# Designing a minibinder for a Hint domain protein

The target is a Hedgehog/Intein (Hint) domain-containing protein from Rhodobacterales.

Target sequence: MSTPTPPTTSPTAAPRDWTCHVLRGADFRVVAGVNAGDALEAVEDLCPGDVYRLSDDGPAWRLAVREAGDDAARAGPATLSTAVARAVAAGSEIGAAGDRVVLEARLTLMAPDGGRAQILLIAVTSAEGEASDLRCALPLDPIEPGADYTLIGIDTDPGTVPLADVTSIAFGRGTAITLADGRQVPIEDLEPGMRVLTHNHGAQPLRWVARRTVRAVGASAPVVIGRGVLGNSADLVVSQHQRLFIYQRGADRIGRSADILVKAQYLVDGARVFIRKGGFCDWFTPVFDRHEVIYAEGIPAESLEVNDATRPGLPEEIAEQVAEQLPSLSHTTHPGTEPDAEELSRAGPDRFHRPGTWSDGQG

Starting binder sequence: MKISPEELEKELKKIVKEFKEKGIPFEDLFEVLLDIEDEVLEEYADSEEYEDYKYVFEDIMVLTPREYIEGR

The predicted pose of the binder on its target:
């Protein structure tokens, strides 16, 4: 399986990969101040007092990060640190695999209402070690596109920053989850140890449900998939990055597969599938021993695998069971065909409509 | 002699209804469906219609809880 770890280090877990969603520095502009006209750039170029505006069409990008085995020896959530560089992992939309990922600073911005918003300034540089090729921002607080944020603090020694809630898997309160016995239960009523129906592995025990409440702005606003659009039994409320399994029939299948993974944001049509901004959203993330496909409102959706990064957040009894049964956990994305945004856009959202029941006919 | 994807779908639906009539627990039915899927997809792995067989199982597994527990 793996080669032995060198004797000068502790026995280490395997390398682990995790993902987060970042804003490109190039999508910010200084609209007032010393650096007016510039993007969000290297930490040494920043000037407190500059006013930044995020582009209205600046998307969040998936950054996949690999922690080396010796760095991953400590238990705990995924982290970034100015002291320890990471590498870009496979599946990243930013950088190339092997590129260097370095936390440069924690920035404190003043929102238009006078409140604070923090972001992490991250450098992604080529594996050859050039000074820096790209800057991106990991929001610790939601950033509203088009709003003006004043840079009020630069902390180049923030220590180790834990990245709780970096997962893109999130379901809204009220989402019905199918249990092993076929009953559907609201996700907020799930408890660890309940047996959940999974597509490929039958009944599997739920290990934990993470909960978080966020402001519904920008990339943090939920997608609402109207009842029936994907064959879902009720409106389905998910994060923009939640992946859903969509199956296709016929010779013109996207990706030449009966099933594909589609992020909810790519299903948005402004009518039956829309982004709901404003207020707050309660997010629930179910966690299993393996990367499972579960049924949310009766349709298949991705769930989160337990890994060393999430283990400290588990109840003590569950954490002990996980450590005893699965000592080498890692966060992995579900294998499968994931078409790009242009391919999905050309196909149109109506392509993915699914029959409701058996009595509705098959054709 | 070979079962088509359409014939397979018909037979799977029949199995689901028969198990429901006999009162077989849903979990036991689902395990049977998974076993059948493994066998069929292995047998037809080289078929030009492989993805059509796969689609049948995907569709049946999504709809089975509704048919078995609640007729909605």
């Amino acid at each position: 399986m793996s080669t032995p770890t060198p004797p000068t280090t502790s026995p280490t877990a395997a390398p682990r990969d995790w993902t987060c969603h970042v804003l490109r520095g190039a999508d910010f502009r200084v609209v007032a101040g010393v650096n007016a006209g510039d993007a969000l750039e290297a930490v040494e170029d920043l000037c407190p007092g500059d006013v930044y505006r995020l582009s209205d069409d600046g998307p969040a990008w998936r950054l996949a990060v690999r922690e080396a085995g010796d760095d991953a020896a400590r238990a705990g959530p995924a982290t970034l640190s100015t002291a320890v560089a990471r590498a870009v992992a496979a599946g990243s939309e930013i950088g190339a695999a092997g590129d260097r990922v370095v936390l440069e600073a924690r920035l404190t911005l003043m929102a238009p209402d006078g409140g604070r918003a923090q972001i992490l300034l991250i450098a992604v540089t080529s594996a050859e070690g050039e000074a820096s090729d790209l800057r991106c921002a990991l929001p610790l607080d939601p950033i509203e596109p088009g709003a003006d944020y004043t840079l009020i603090g630069i902390d180049t020694d923030p220590g180790t920053v834990p990245l709780a809630d970096v997962t893109s898997i999130a379901f809204g309160r009220g989402t019905a989850i199918t249990l092993a016995d076929g009953r559907q239960v609201p996700i907020e009523d799930l408890e660890p140890g309940m047996r959940v129906l999974t597509h490929n592995h039958g009944a599997q025990p739920l290990r934990w449900v993470a909960r978080r409440t966020v402001r519904a702005v920008g990339a943090s606003a939920p997608v609402v998939i109207g009842r029936g659009v994907l064959g879902n039994s009720a409106d389905l409320v998910v994060s923009q990055h939640q992946r859903l399994f969509i199956y296709q029939r016929g010779a013109d299948r996207i990706g030449r597969s009966a099933d594909i993974l589609v992020k909810a944001q790519y299903l948005v049509d402004g009518a039956r599938v829309f982004i709901r901004k404003g207020g707050f959203c309660d997010w629930f993330t179910p966690v299993f021993d393996r990367h499972e496909v579960i049924y949310a409102e009766g349709i298949p959706a991705e769930s989160l695998e337990v890994n060393d990064a999430t283990r400290p957040g588990l109840p003590e009894e569950i954490a002990e069971q996980v450590a005893e049964q699965l000592p080498s956990l890692s966060h992995t994305t579900h294998p499968g065909t994931e078409p790009d945004a242009e391919e999905l856009s050309r196909a149109g959202p109506d392509r993915f409509h699914r029959p409701g029941t058996w009595s509705d006919g098959q054709g | 002699m070979k079962i088509s994807p359409e014939e397979l779908e018909k037979e799977l639906k029949k199995i689901v209804k028969e198990f429901k009539e006999k009162g077989i627990p849903f979990e036991d039915l689902f395990e049977v469906l998974l076993d059948i899927e493994d066998e069929v997809l292995e047998e037809y792995a080289d078929s030009e219609e492989y993805e059509d067989y796969k689609y049948v199982f995907e569709d049946i597994m999504v709809l089975t809880p509704r048919e078995y527990i609640e007729g909605r």

All structures and binding outcomes here are computational predictions, not laboratory measurements.

## Along binder helix 3

Does the mutation Glu51→Gln, in binder helix 3, improve on the starting design, our template? No, the prediction is a large regression. Glu51 lies against target Arg253 and Ser257 and hydrogen-bonds to the backbone of Ala258, whereas the variant cannot be placed reliably on the target. Glutamine keeps the shape but drops the charge, so attraction to Arg253 probably matters.

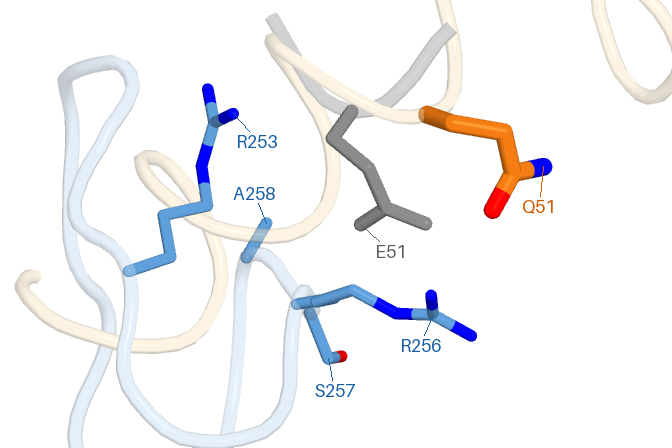
Glu51→Gln laid onto the template's pose near target Arg253, Ser257 and Ala258, with the old side chain gray, the new one orange and target residues blue. In every panel, a dashed line is a polar contact in that particular model; the text counts only contacts that most of the models share.

Is binding stronger or weaker with Met61→Asp, further along the helix? Much weaker, by prediction. Met61 rests on target His199, and with aspartate no dependable binding position emerges. A short, charged side chain is likely a poor substitute for methionine's flexible, greasy one.

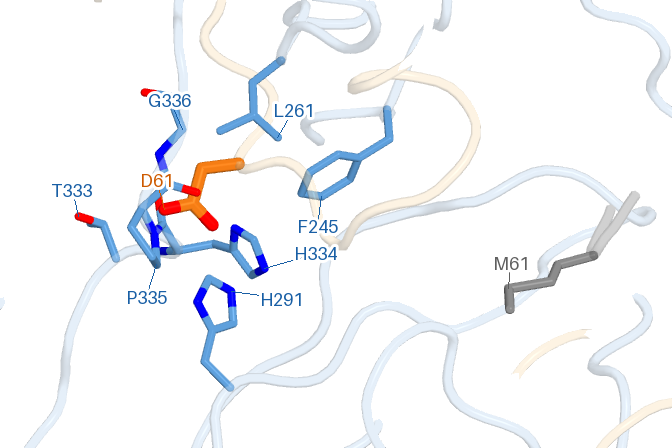
Met61→Asp laid onto the template's pose, with target Phe245, Leu261, His291 and His334.

Do Asp59→Glu and Glu67→Lys, both in helix 3, make the binder stickier? Yes, it is predicted to be stickier, and this variant becomes the template. Asp59 has no stable partner, but the longer Glu59 reaches target Tyr247. Lys67 keeps its predecessor's contact with target Trp358 and adds a salt bridge to Asp360. Binder Arg66 also gains a hydrogen bond to the target's Gly298 backbone, while binder Lys17 leaves Trp358. Either mutation could account for the gain.

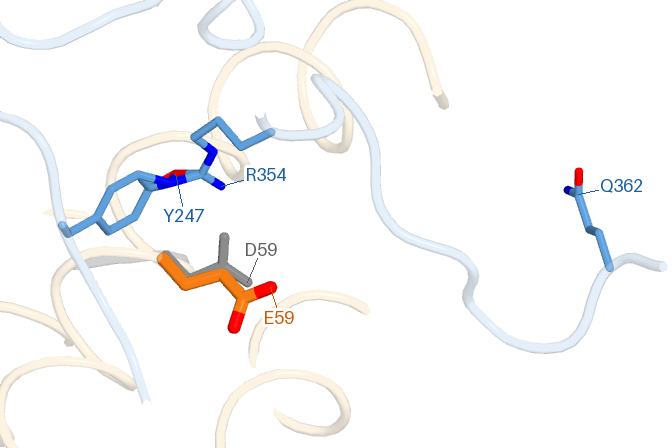
Asp59→Glu with target Tyr247, Arg354 and Gln362.

## Around the three binder helices

Can Glu31→Leu, in helix 2, out-bind the template? No, it is predicted to fall far short. Glu31 only grazes target Gly202 and Ala203, yet the leucine variant has no trustworthy placement. Such light contact does not explain so large a loss.

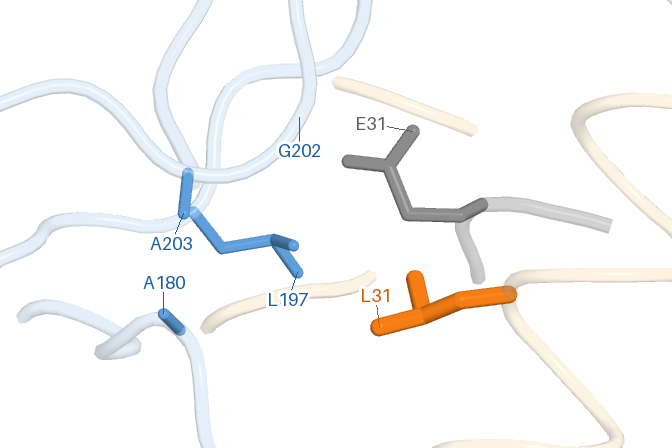
Glu31→Leu laid onto the template's pose near target Leu197, Gly202 and Ala203.

Is it true that Glu37→Asp in helix 2, together with Arg66→Phe in helix 3, leaves binding about equal? No, modelled binding is far worse. Neither residue at binder position 37 steadily touches the target. Arg66 hydrogen-bonds to the backbones of target Gly231, Gly298 and Gly356, whereas Phe66 merely leans on Ser233 and Gly298. Losing those bonds is a plausible cause, though an effect of Asp37 cannot be excluded.

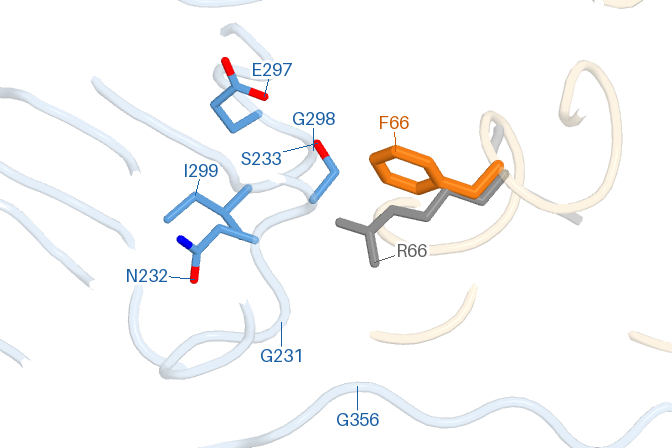
Arg66→Phe with target Gly231, Ser233, Gly298 and Gly356.

Does Lys13→Tyr, in helix 1, represent an improvement? No, a predicted regression. Lys13 lies along target Trp358, but the tyrosine finds no lasting contact. Binder Leu63 also loses target Thr357, and binder Arg66 its bond to Gly356. The bulky ring may unsettle this edge of the interface.

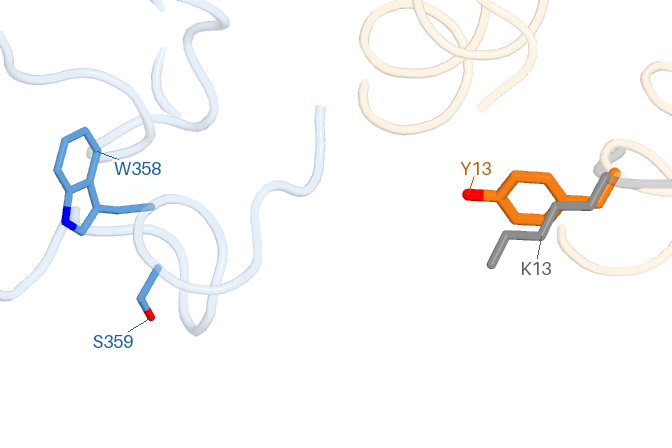
Lys13→Tyr with target Trp358 and Ser359.

## Helix 2 and the target surface around Leu197

Which word fits binding with Phe26→Ser and Glu27→Leu in helix 2, stronger or weaker? Weaker, by a wide predicted margin. Phe26 covers target Ala180, Asp181, Gly182 and Leu197, while the small serine only skims that patch and misses Leu197. Leu27 touches target Ala203 but cannot replace Glu27's salt bridge to Arg195. Binder Phe30 and Glu58 gain contacts with target His199, apparently too little to compensate. Either substitution, or both, could be responsible.

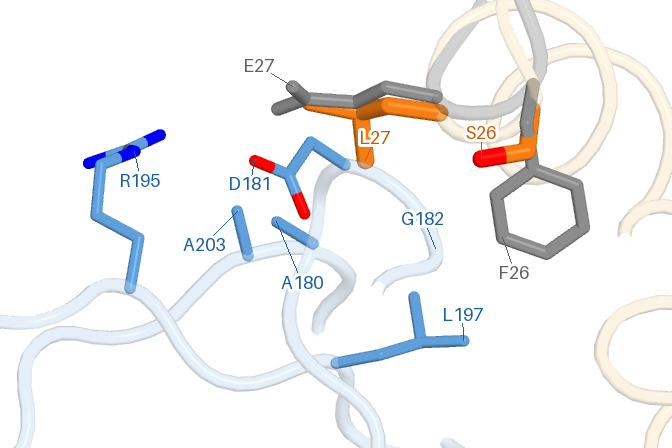
Phe26→Ser and Glu27→Leu with target Ala180, Asp181, Gly182, Arg195, Leu197 and Ala203.

Does Leu34→Gln, later in helix 2, make the binder stickier? No, less sticky in the prediction. Leu34 just brushes target His199, His201 and Gly202. Glutamine hydrogen-bonds to the backbones of Thr198, His199 and Gly202, and binder Glu58 gains bonds to target His199 and Tyr247, but binder Phe30 loses Gly202. New hydrogen bonds need not pay off, perhaps because polar groups must shed water to make them.

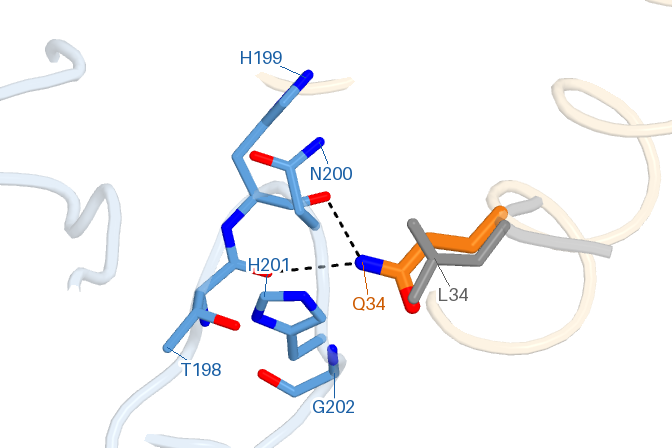
Leu34→Gln with the target stretch from Thr198 to Gly202.

Can Leu34→Glu, at the same position, out-bind the template? No, its computed binding falls far short. Glutamate exchanges leucine's light contacts for a hydrogen bond to the target's Asn200 backbone, and binder Phe30 again loses Gly202. The two variants suggest that this spot prefers a nonpolar side chain and tolerates a negative charge especially poorly.

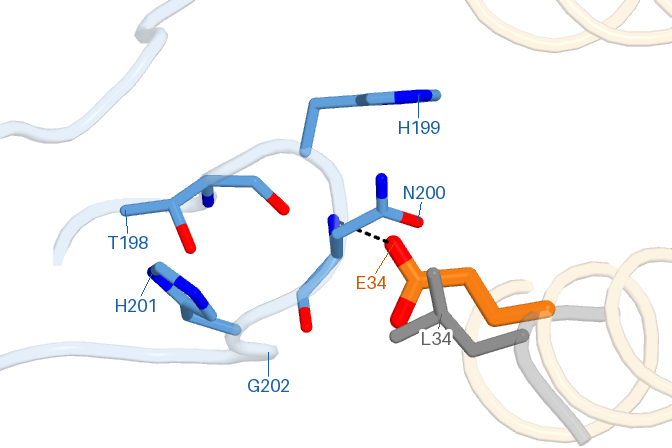
Leu34→Glu with target His199, Asn200, His201 and Gly202.

## Helix 3 between target Tyr247 and Trp358

Is it true that Glu58→Phe, in helix 3, binds about as well as the template? No, it is predicted to bind better and becomes the new template. Glu58 touches target His199 and Tyr247 but sits near the like-charged Asp259. Phenylalanine removes that repulsion and settles against Tyr247 and Pro300, rings that suit an aromatic partner, and both effects probably help. Elsewhere, binder Tyr55 gains a hydrogen bond to target Arg249, binder Lys54 leaves Ala258, and binder Glu51 now lies near Asp259.

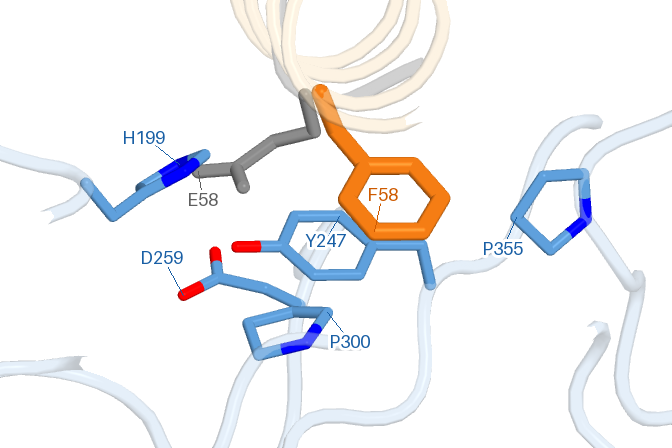
Glu58→Phe with target His199, Tyr247, Asp259 and Pro300.

Do Leu63→Asn and Thr64→Ser, neighbors in helix 3, represent an improvement? Yes, a predicted improvement, and both pass into the template. Leu63 contacts target Pro355 and Trp358, while Asn63 keeps only Trp358. Ser64, like the threonine, hardly meets that tryptophan. The gains appear elsewhere: binder Glu27, Leu34 and Pro65 reach target Ala203, His201 and Thr178 respectively, although Tyr55 loses its bond to Arg249. The pair may let the binder seat itself better, but neither mutation can be credited alone.

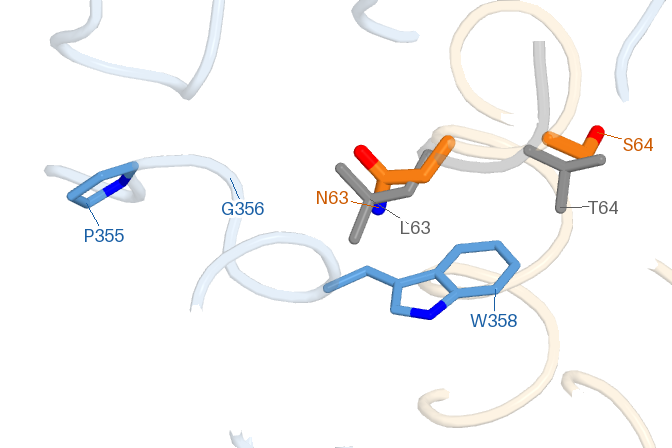
Leu63→Asn and Thr64→Ser with target Pro355, Gly356 and Trp358.

## The target's Gly182, His199 and Tyr295 surfaces

Is binding stronger or weaker with Phe26→Met in helix 2? Weaker, the prediction says. Phe26 spans target Asp181, Gly182 and Leu197, but methionine holds only Gly182. In helix 3, Phe58 shifts from target Pro300 to His199 and Asp259, and Val62 picks up Tyr247. Since methionine is also hydrophobic, the ring's broad, flat shape seems to matter.

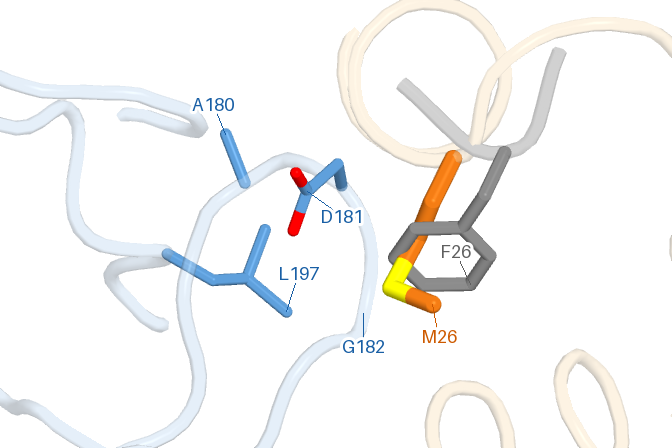
Phe26→Met with target Asp181, Gly182 and Leu197.

Does Phe26→Tyr in helix 2, combined with Glu59→Asn in helix 3, make the binder stickier? No, it is expected to be far less sticky. The modelled complex becomes too uncertain to assign contacts. Glu59 by now only grazes target Thr357 and Trp358, so suspicion falls on tyrosine's added hydroxyl, which may not fit where Phe26 lies. The paired mutations leave that unproven.

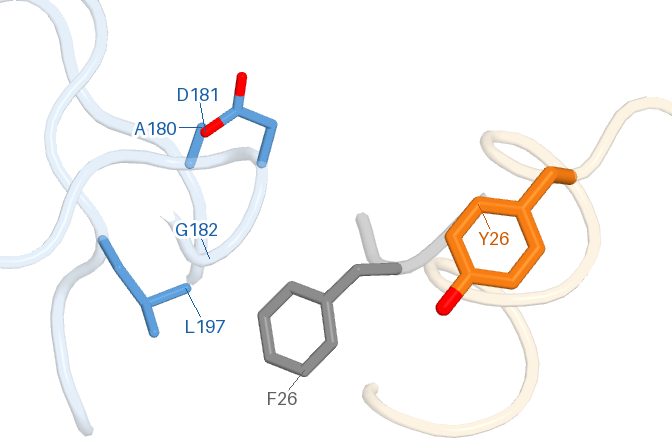
Phe26→Tyr laid onto the template's pose near target Asp181, Gly182 and Leu197.

Can Val62→Asp with Lys67→Glu, both in helix 3, out-bind the template? No, predicted binding falls short. Asp62 keeps valine's contacts with target Tyr295 and Pro300 and adds hydrogen bonds to His199 and Tyr295, while Glu67, like the lysine, touches Trp358. However, binder Glu27, Leu34 and Met61 lose target Ala203, His201 and His199 respectively. Placing a charge among rings may be costly, and restoring the starting glutamate at position 67 may also contribute.

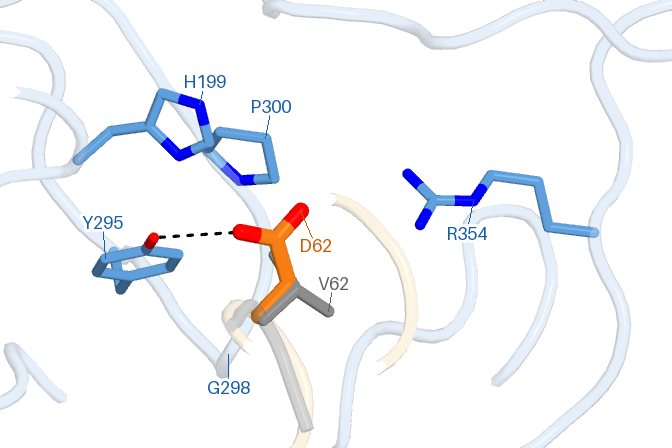
Val62→Asp with target His199, Tyr295 and Pro300.

Is it true that Phe30→Ile and Leu34→Ile, in helix 2, leave binding about equal? No, computed binding is far worse. Phe30 lies across target Leu197, His199 and Gly202, and Leu34 against Asn200 and His201, but the variant yields no credible arrangement. Isoleucine is hydrophobic too, but it branches close to the backbone and may lack the reach needed at one or both positions.

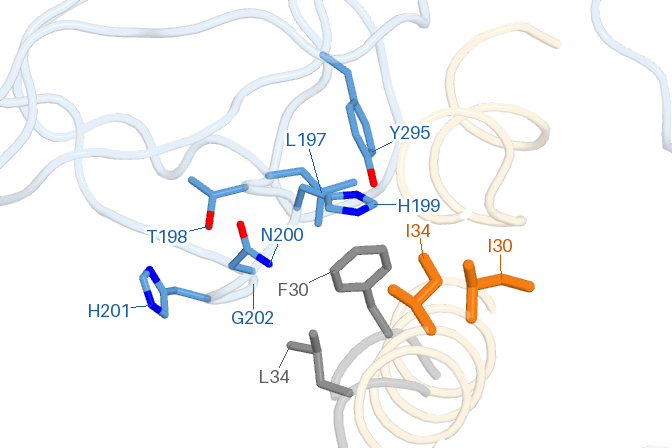
Phe30→Ile and Leu34→Ile laid onto the template's pose near target Leu197, His199, Asn200, His201 and Gly202.

## Around target Trp358

Do Ser64→Tyr and Arg66→Leu, in helix 3, represent an improvement? No, the prediction shows a large regression. Tyr64 loses even serine's faint contact with target Trp358. Arg66 has no steady partner in this template, while Leu66 meets target Gln184, Ser233 and Gly298. Binder Val16, Leu34 and Phe58 lose target Trp358, His201 and Pro300 respectively, as Phe58 and Val62 find other partners. Lost arginine bonds cannot explain this result, and either new side chain may be nudging the binder out of place.

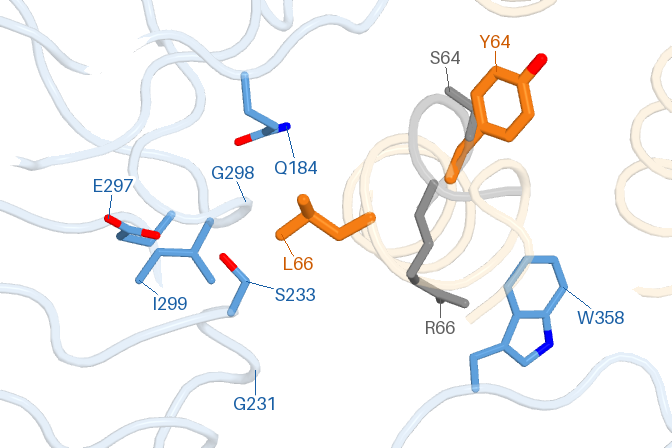
Ser64→Tyr and Arg66→Leu with target Gln184, Ser233, Gly298 and Trp358.

Is binding stronger or weaker with Lys13→Glu in helix 1? Neither, it is predicted to be about equal, and the template keeps its lysine. Glu13 gives up the contact with target Trp358, as do binder Val16, Ile60 and Lys67. These contacts therefore look dispensable here, and the earlier setback with tyrosine probably reflects more than the loss of Lys13's contact.

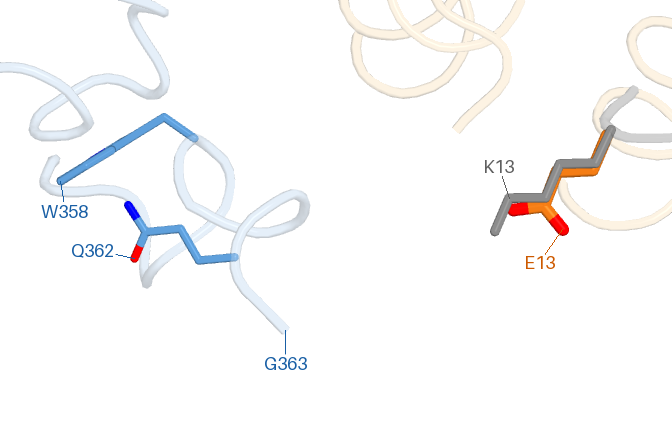
Lys13→Glu with target Trp358, Gln362 and Gly363.

## What the target asks of a binder

The best design carries Glu58→Phe, Asp59→Glu, Leu63→Asn, Thr64→Ser and Glu67→Lys. It is predicted to bind far better than the starting design, with a confidently modelled interface.

Final binder sequence: MKISPEELEKELKKIVKEFKEKGIPFEDLFEVLLDIEDEVLEEYADSEEYEDYKYVFFEIMVNSPRKYIEGR

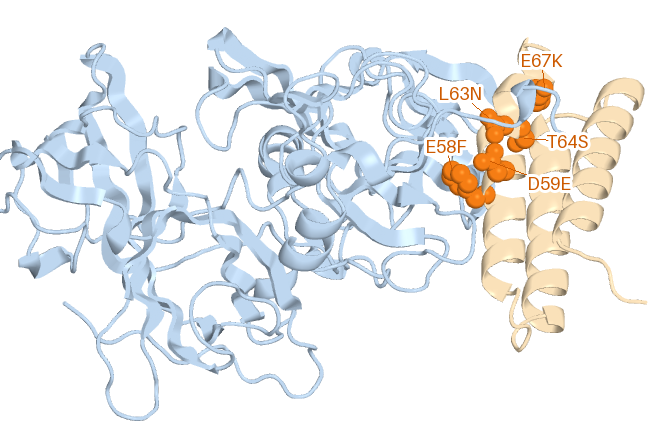
The whole final complex, with the target pale blue, the binder pale orange and side chains that differ from the start as orange spheres.

On binder helix 2, the predictions favor phenylalanine at position 26, over target Asp181, Gly182 and Leu197, and leucine at 34, beside Asn200 and His201. Binder Phe30, on target Leu197 and His199, and binder Glu27, paired with Arg195, also look worth keeping, though each is changed only alongside another residue. Binder Glu31 is preferred to leucine for reasons the contacts leave unclear.

On helix 3, they favor a negative charge at position 51 near target Arg253, an aromatic ring at 58 against Tyr247 and Pro300, and methionine at 61 on His199. Valine at 62 appears to suit target Tyr295 and Pro300. Binder Asp52 and Lys54 form salt bridges to target Arg253 and Asp259, and binder Tyr55 rests on Tyr247 to Arg249, but these go untested. Near target Trp358, binder Asn63, Ser64 and Lys67 are favored as parts of paired mutations, and position 13 accepts either lysine or glutamate.

The predictions argue against polar side chains at binder position 34, acids at 58, 61 and perhaps 62, and tyrosine at 13. More tentatively, they discourage hydrophobic replacements for Arg66. Above all, they favor keeping well-fitted nonpolar contacts over trading them for extra hydrogen bonds.